A minibinder against acyl-coenzyme A thioesterase 13

The target was acyl-coenzyme A thioesterase 13 from Brassicaceae. Its sequence: MEDSTILNTTTYLEALAQGNGLSEIEVLILQGLELIHVGKGIIRCKLLVTDRVAGDDGTWHAGAITAVMDAIGAASVYSTGDGLHSSVDLNASFYSAAKIHEKVEVEARVKGTNGRLKSSMIEIRRERDGELIATGRLWMAPLVLKAKHTASSNLSKL

The starting minibinder had 65 residues, with an N-terminal loop and two helices: MKIDLSNVNNNALEFLTAREIDRLVRLEARALAEGDFEEARRLRRKIDEAADIYFELQKKQEEKQ

The two are predicted to dock like this:
């Protein structure tokens, strides 16, 4: 059995990890991402905290953490195969700092739906000792869009 | 850094495009909230173009299955 959605999600995250993405901020915060597991509604991965994403105090900047939650949370929703979604709410809580050169493990799990909305819970822990760094909840709404053109050359316009 | 789509695996492009659509939709929502209706219309045109690409890519992925 092969699930093309899981393959596409994996390939997408690998592209971001290699610096091949459409969003400059996502490329910055996800470059070097190591995948642990990609499943339907679940992503587990690792990140190295580098100086590029640290604040002046040498710890992983909260804005970068929040961007990771949005990106990986969205990927977990994509991995369900349920179509286009857009982020509509993100709540984050911060418990401990992660320093430059530390690795963290990020887990995003789709926990359920509320009507049309999907939620993904994100937990971030220091790899070495399992210390909870941050948690998040991302809500995404389905987008209702349809093709207006059939020209195959549209890809060049991105 | 400049993004070069010619080097991106086609399996990744579907969700890269989906992610760009998400970004554009959020920018459109902000433009509407600020009353910048010309920017909102510009963003909607970009969203429509990206949606065409997304569905084309999705169709190509389904044909490979």
């Amino acid at each position: 059995m092969e699930d093309s959605t899981i393959l596409n999600t994996t390939t997408y995250l690998e592209a971001l990890a290699q610096g091949n993405g459409l969003s400059e901020i996502e490329v910055l915060i996800l470059q070097g991402l190591e995948l642990i597991h990609v499943g339907k509604g679940i992503i587990r991965c690792k990140l190295l905290v580098t100086d590029r994403v640290a604040g002046d105090d040498g710890t992983w900047h909260a804005g970068a953490i929040t961007a990771v939650m949005d990106a990986i949370g969205a990927a977990s929703v994509y991995s369900t195969g349920d179509g286009l979604h857009s982020s509509v709410d993100l709540n984050a809580s911060f418990y401990s700092a992660a320093k430059i050169h530390e690795k963290v493990e990020v887990e995003a799990r789709v926990k359920g739906t509320n009507g049309r909305l999907k939620s993904s819970m994100i937990e971030i822990r220091r790899e070495r000792d399992g210390e909870l760094i941050a948690t998040g909840r991302l809500w995404m709404a389905p987008l209702v869009l349809k093709a207006k053109h059939t020209a195959s050359s549209n890809l060049s316009k991105l | 850094m400049k993004i070069d789509l010619s080097n991106v695996n086609n399996n990744a492009l579907e969700f890269l495009t989906a992610r760009e659509i998400d970004r554009l939709v959020r920018l459109e929502a902000r433009a509407l909230a600020e009353g910048d209706f010309e920017e909102a219309r510009r963003l909607r045109r970009k969203i429509d173009e990206a949606a065409d690409i997304y569905f084309e890519l999705q169709k190509k992925q389904e044909e490979k299955q």

The site took in the target's N-terminal helix and the following loop (N8 to L22), its acidic E26 and D70, a stretch from Y78 to S87, and its C-terminal region (L143 to L158). All structures and binding outcomes here were computed, not measured. Residues belong to the binder unless I label them as the target's.

The first design, F15I/R19H/R26Q/E56D, was predicted to diminish binding relative to the start. Originally F15 lay against target N8, T9, Y12 and Y78, R19 formed salt bridges with target E26 and D70, and R26 also paired with target D70. The variant could not be placed reliably, but removing positive charge opposite acids and shrinking an aromatic side chain were both plausible costs.

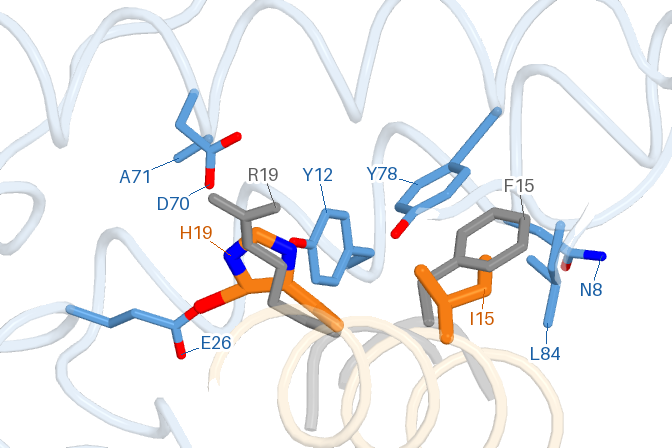
R19H and F15I near target Y12, E26, D70 and Y78, with old side chains gray, new ones orange and target residues blue. Dashes in these pictures mark polar contacts in a single prediction; some don't hold up in repeat predictions, and the text doesn't count them.

E49D/E56F was expected to hurt as well. E49 had only grazed target K157, and E56 target A151 and S152. No dependable complex emerged, and such marginal contacts did little to explain the loss.

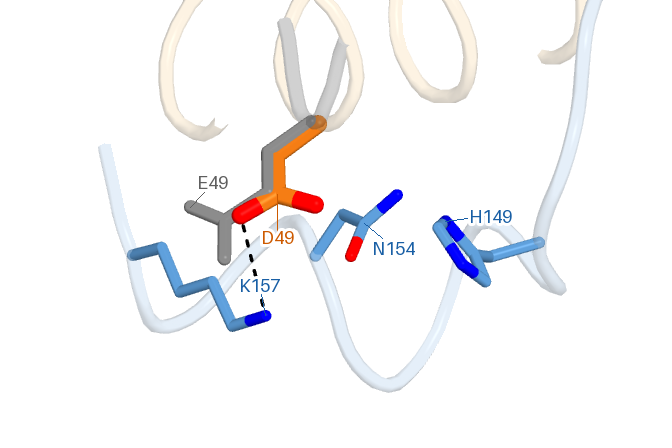
E49D beside target H149, N154 and K157.

With D22G/F55Y, predicted binding was reduced. D22 had hydrogen-bonded to target S86 and S87, including the latter's backbone, while F55 rested on target L145, K146 and A147. The new arrangement was uncertain. Glycine has no side chain to make those bonds and tends to loosen a helix, though the tyrosine may also have mattered.

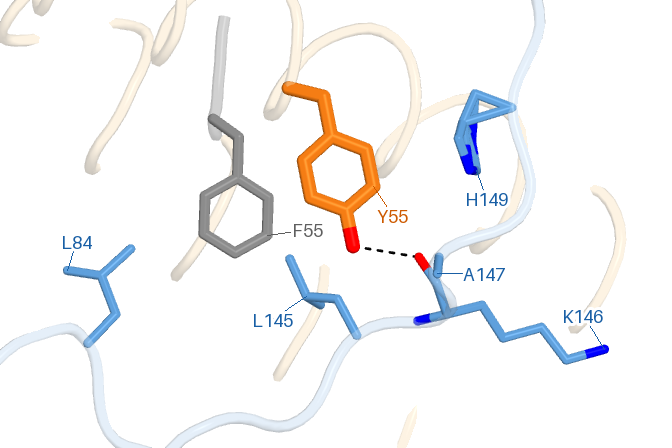
F55Y beside target L145, K146 and A147.

D22L/E56M was computed to be unfavorable, with no trustworthy placement. Leucine resembles aspartate in shape, but its side chain cannot accept hydrogen bonds from the target strand at S86 and S87. That seemed a likelier cause than the change at the peripheral E56.

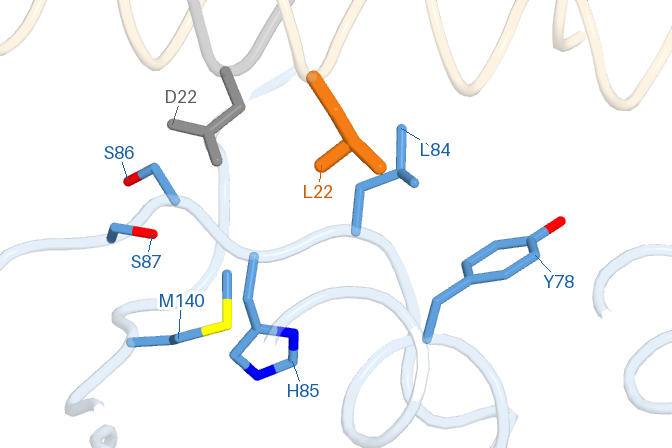
D22L near target H85, S86 and S87.

Predicted binding also fell with N9F/A18W/R44M/D52Q. N9 had touched target T11, A18 had skimmed target Y78 and L84, R44 had brushed target L145, and D52 had hydrogen-bonded to the target backbone at K148 and H149. The new contacts were unresolved, so crowding by the aromatic rings or loss of those bonds remained guesses.

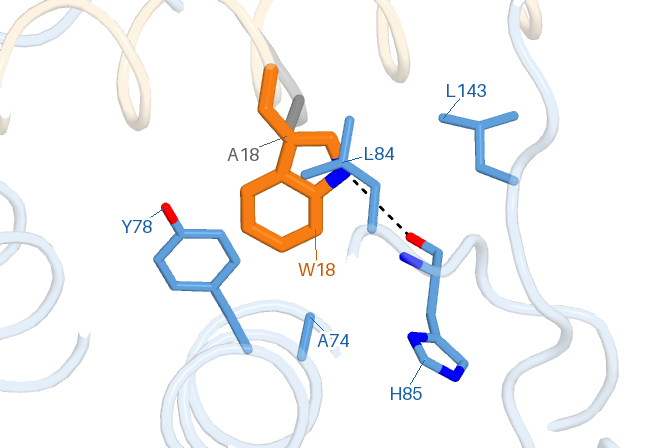
A18W near target A74, Y78 and L84.

L5I/F15L/A18K/R26H was expected to hurt. It altered the residue lying on target L22, removed the ring facing target Y12 and Y78, put a charge near target L84 and replaced an arginine paired with target D70. Without a reliable complex, any of these could have been responsible.

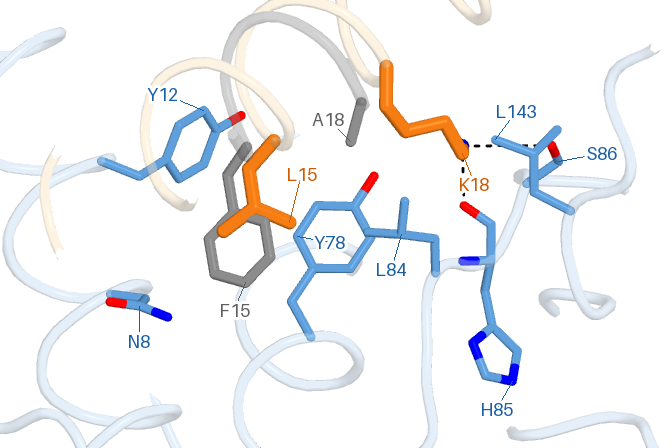
F15L and A18K among target Y12, Y78 and L84.

A12G/F55L was predicted to diminish binding, so the start remained the best design so far. A12 had sat against target T11, and F55 along target L145 to A147. Both changes trimmed nonpolar surface, which may have loosened the fit, although the resulting geometry was unclear.

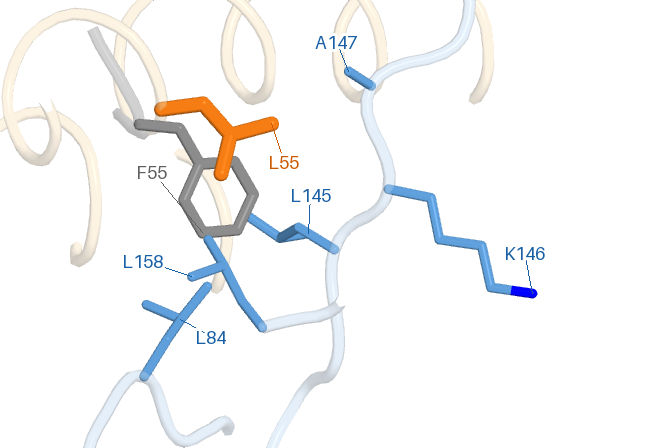
F55L beside target L145, K146 and A147.

I3L/D48E/K59R/K64Q was predicted to boost binding and became the best design so far. D48 had made no lasting contact, whereas E48, one methylene longer, lay against target K148 and formed a salt bridge with it. L3 touched target G21 and L22 as isoleucine had, and positions 59 and 64 stayed out of steady contact. The salt bridge was the most visible explanation, but it was never tested alone.

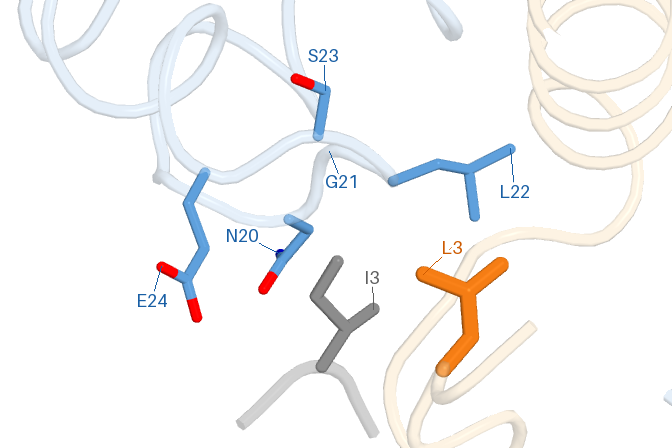
I3L beside target N20, G21 and L22.

On that new background, F15Y/R19Q left predicted binding essentially unchanged and was not kept. Y15 still met target N8, Y12 and Y78, and exchanged target T9 for A75. Q19 gave up the salt bridges to target E26 and D70 for a hydrogen bond to the former. Elsewhere N11 and E14 gained contacts on the target's first helix, while E20 and I21 lost theirs with target L22 and L84. Gains and losses may have cancelled, and R19 appeared replaceable in this combination.

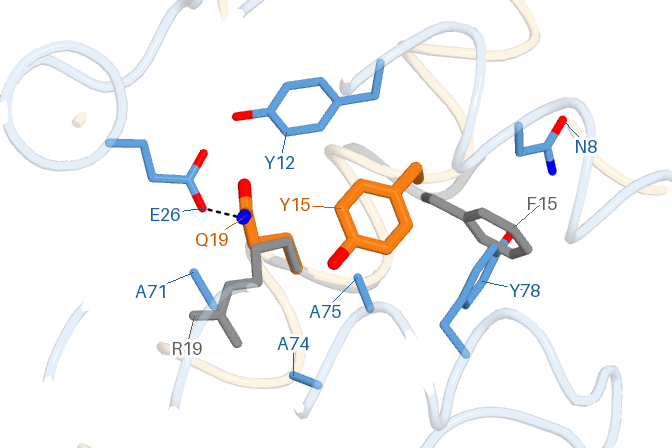
F15Y and R19Q among target N8, Y12, E26, A75 and Y78.

D22M/F55H was computed to be strongly unfavorable, and no credible complex formed in the prediction. Methionine removed the carboxylate that bonded to target S86 and S87, and histidine offered a smaller, more polar ring to target L145 through A147. Either could have contributed.

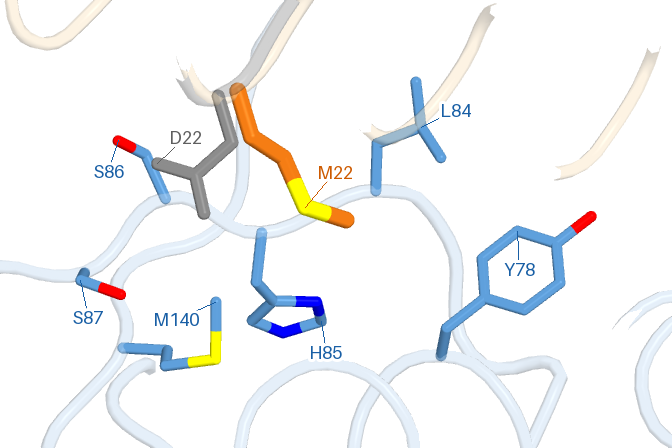
D22M near target S86, S87 and M140.

L3I/N11P/L16S/F55Y reduced predicted binding and left the binder's position in doubt. L3 had touched target G21 and L22, N11 target N8 and T11, and L16 target Y12 and L22. Serine probably covered that last nonpolar patch poorly, though the proline or the added hydroxyl near target L145 could have shared the blame.

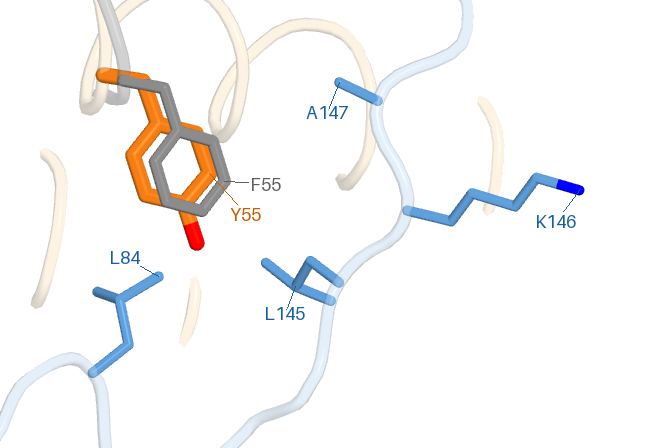
F55Y near target L84, L145, K146 and A147.

With V8L/N9P, predicted binding was greatly improved, and both changes were carried forward. V8 had lacked a stable partner, but the longer L8 reached target N20. P9 kept the contact with target T11. Nearby, L3 shifted from target L22 to N20, L5 gained target L155 as L57 lost it, and N11 replaced E14 in hydrogen-bonding to target N8. Proline restricts the backbone, so a stiffer loop with longer reach was a reasonable reading of the pair's effect.

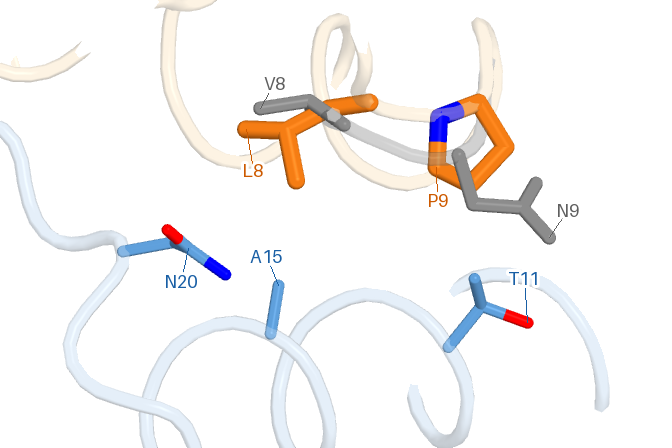
N9P and V8L beside target T11, A15 and N20.

L16S/E62R was expected to hurt badly. S16 still touched target Y12 and L22, and position 62 had no steady contact with either side chain. Despite some new contacts elsewhere, L3, L5 and P9 lost target N20, L22 and T11, respectively. Leucine's bulk probably filled this patch and supported the neighboring loop in a way that a small polar residue could not.

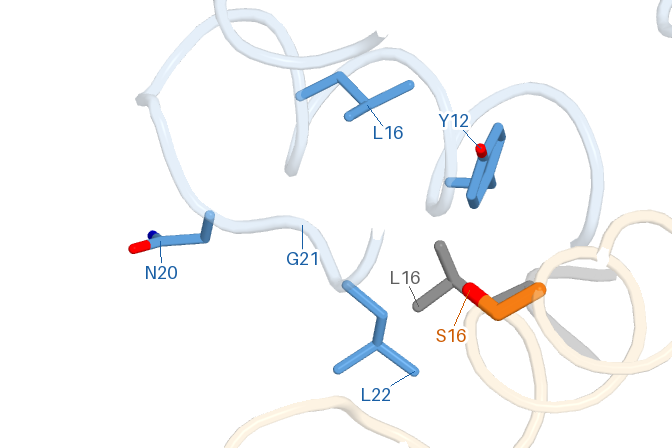
L16S near target Y12, N20 and L22.

D22M/Y54F was predicted to diminish binding sharply. Y54 had leaned on target L84, and phenylalanine preserved its ring, so suspicion fell mainly on losing the D22 bonds to target S86 and S87. The modelled complex was too uncertain to confirm this.

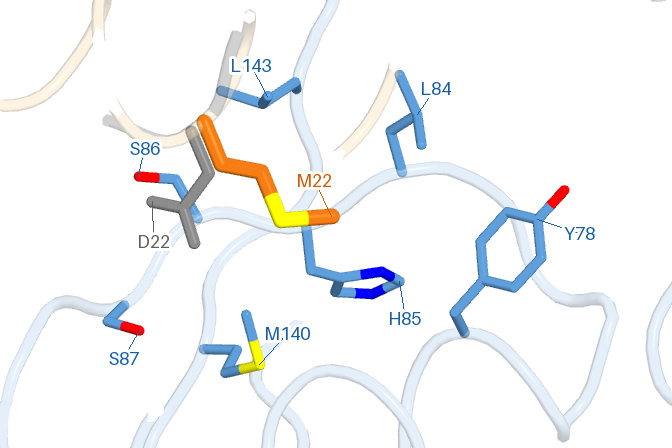
D22M among target L84, S86, S87 and L143.

N11P/D22M was likewise computed to be highly unfavorable, without a well-defined placement. N11 had hydrogen-bonded to target N8 and T11, and D22 to the target strand, so the design removed polar anchoring groups from separate parts of the site.

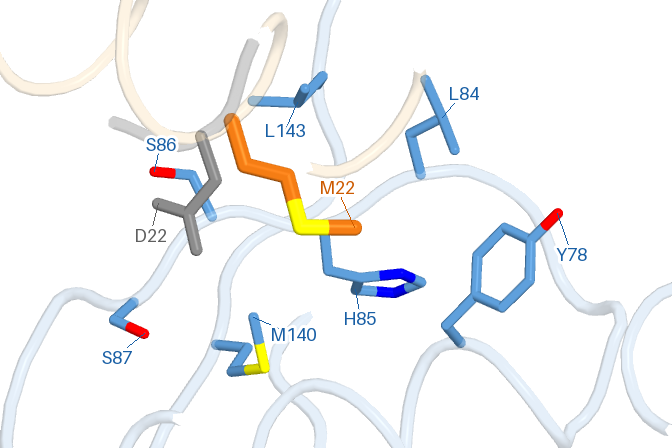
D22M beside target H85, S86, S87 and M140.

Predicted binding dropped steeply with L3I/N7G/R26E/Q58E. R26 had formed a salt bridge with target D70. E26 in the binder hydrogen-bonded to target S87 but brought a negative charge close to that same aspartate, making repulsion the likeliest cause. I3 also moved from target N20 and G21 to L22, and P9 lost target T11, while positions 7 and 58 remained without regular partners.

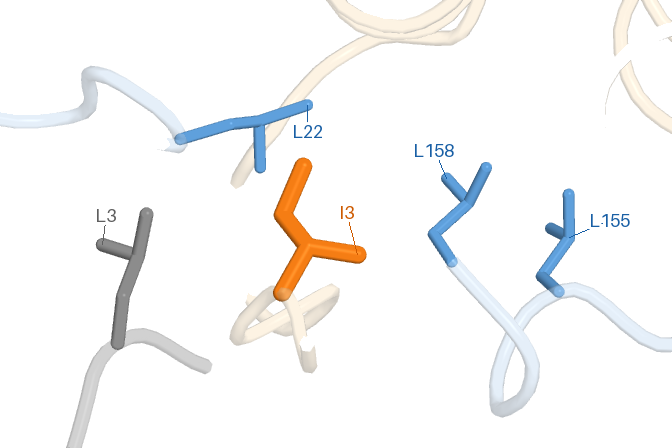
L3I near target L22, L155 and L158, with the old binder laid onto the new pose.

L3S/E20F/F55V/E56T was expected to hurt considerably. It shrank the hydrophobic residues facing target N20 and G21 and target L145 to A147, and put a bulky ring where E20 had met target L22. E56 had only brushed target S153. With no reliable structure, the effects could not be separated.

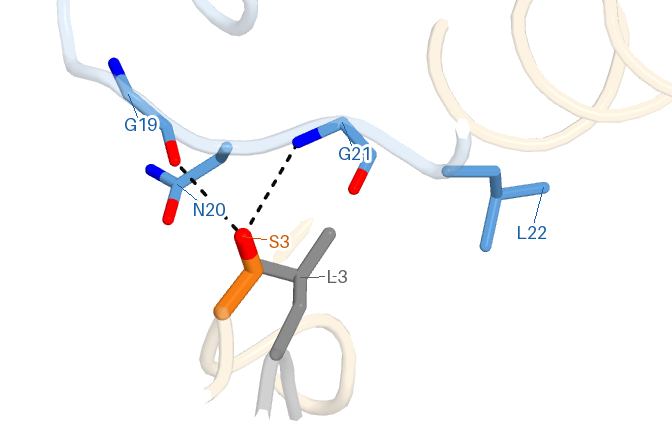
L3S beside target N20, G21 and L22.

N10L/E14I was expected to help and became the best design so far. Position 10 made no persistent contact before or after, and position 14 only grazed target N8 in both. N11 gained target L7 but lost its hydrogen bond to target T11, and Q61 gained one to target N8. Direct contacts did not explain the improvement, which may have come from subtle changes in the binder's first helix.

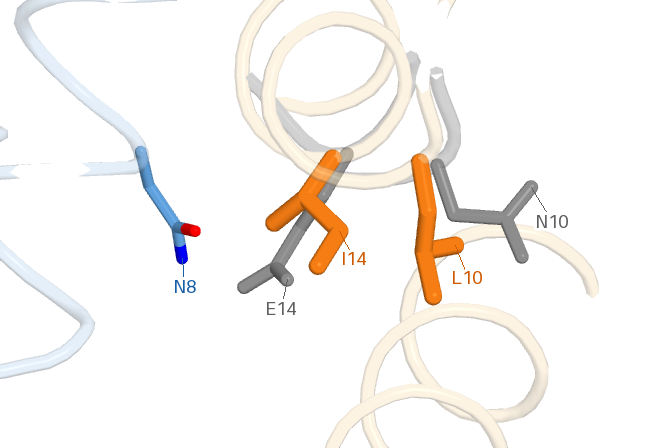
E14I and N10L with target N8.

N11P/D22M, tried on this background, again greatly reduced predicted binding. P11 stayed against target L7, N8 and T11 but lost the hydrogen bond to target N8. M22 merely skimmed target H85 and S86, with the bonds to the strand gone. L5 also lost target L155 and L158, and R19 lost target Y78. New packing by L3, A12 and I14 apparently did not compensate.

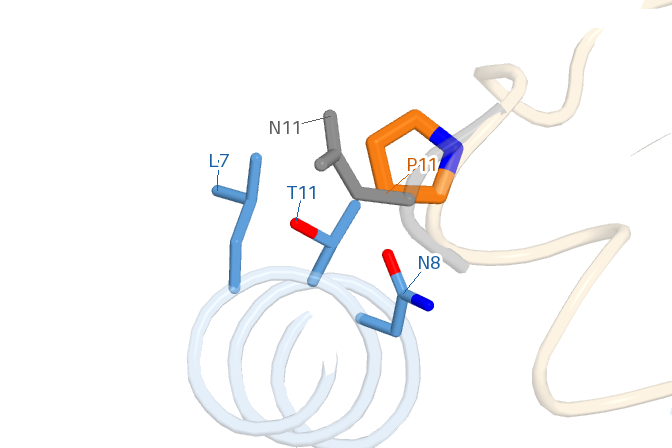
N11P beside target L7, N8 and T11.

The best design overall carried I3L/V8L/N9P/N10L/E14I/D48E/K59R/K64Q. Its predicted binding was far better than that of the start, and its interface was modelled with confidence. Its sequence: MKLDLSNLPLNALIFLTAREIDRLVRLEARALAEGDFEEARRLRRKIEEAADIYFELQRKQEEQQ

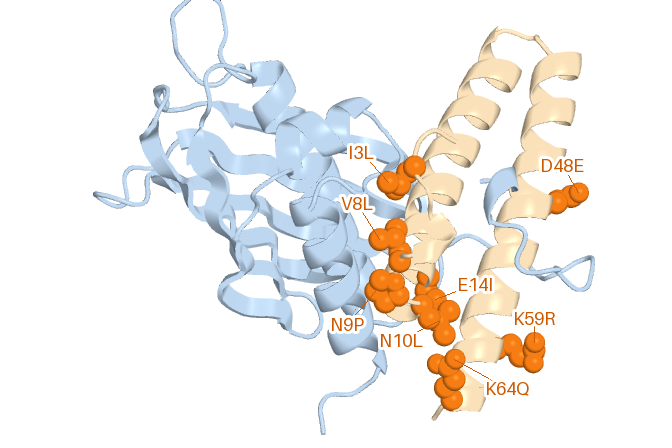
The whole final complex, with the target pale blue, the binder pale orange and side chains that differ from the start as orange spheres.

For this target, the predictions favored a first helix combining hydrophobic and polar anchors. That meant an aromatic ring at position 15 against target Y12 and Y78, leucine at 16 against target Y12 and L22, asparagine at 11 bonding to target N8, aspartate at 22 bonding to target S86 and S87, and arginine at 26 opposite target D70. Every design that replaced D22 fared worse, though each included another change. R19 paired with the target's acids, but glutamine was tolerated there alongside Y15.

Around that core, the predictions favored L8 with P9 in the loop, L10 with I14 early in the helix, and a second helix offering F55 to target L145 through A147, D52 to the target backbone at K148 and H149, and E48 to target K148. They argued against negative charge near target D70, nonpolar replacements for the hydrogen-bonding residues at 11 and 22, and smaller side chains at 15, 16 and 55.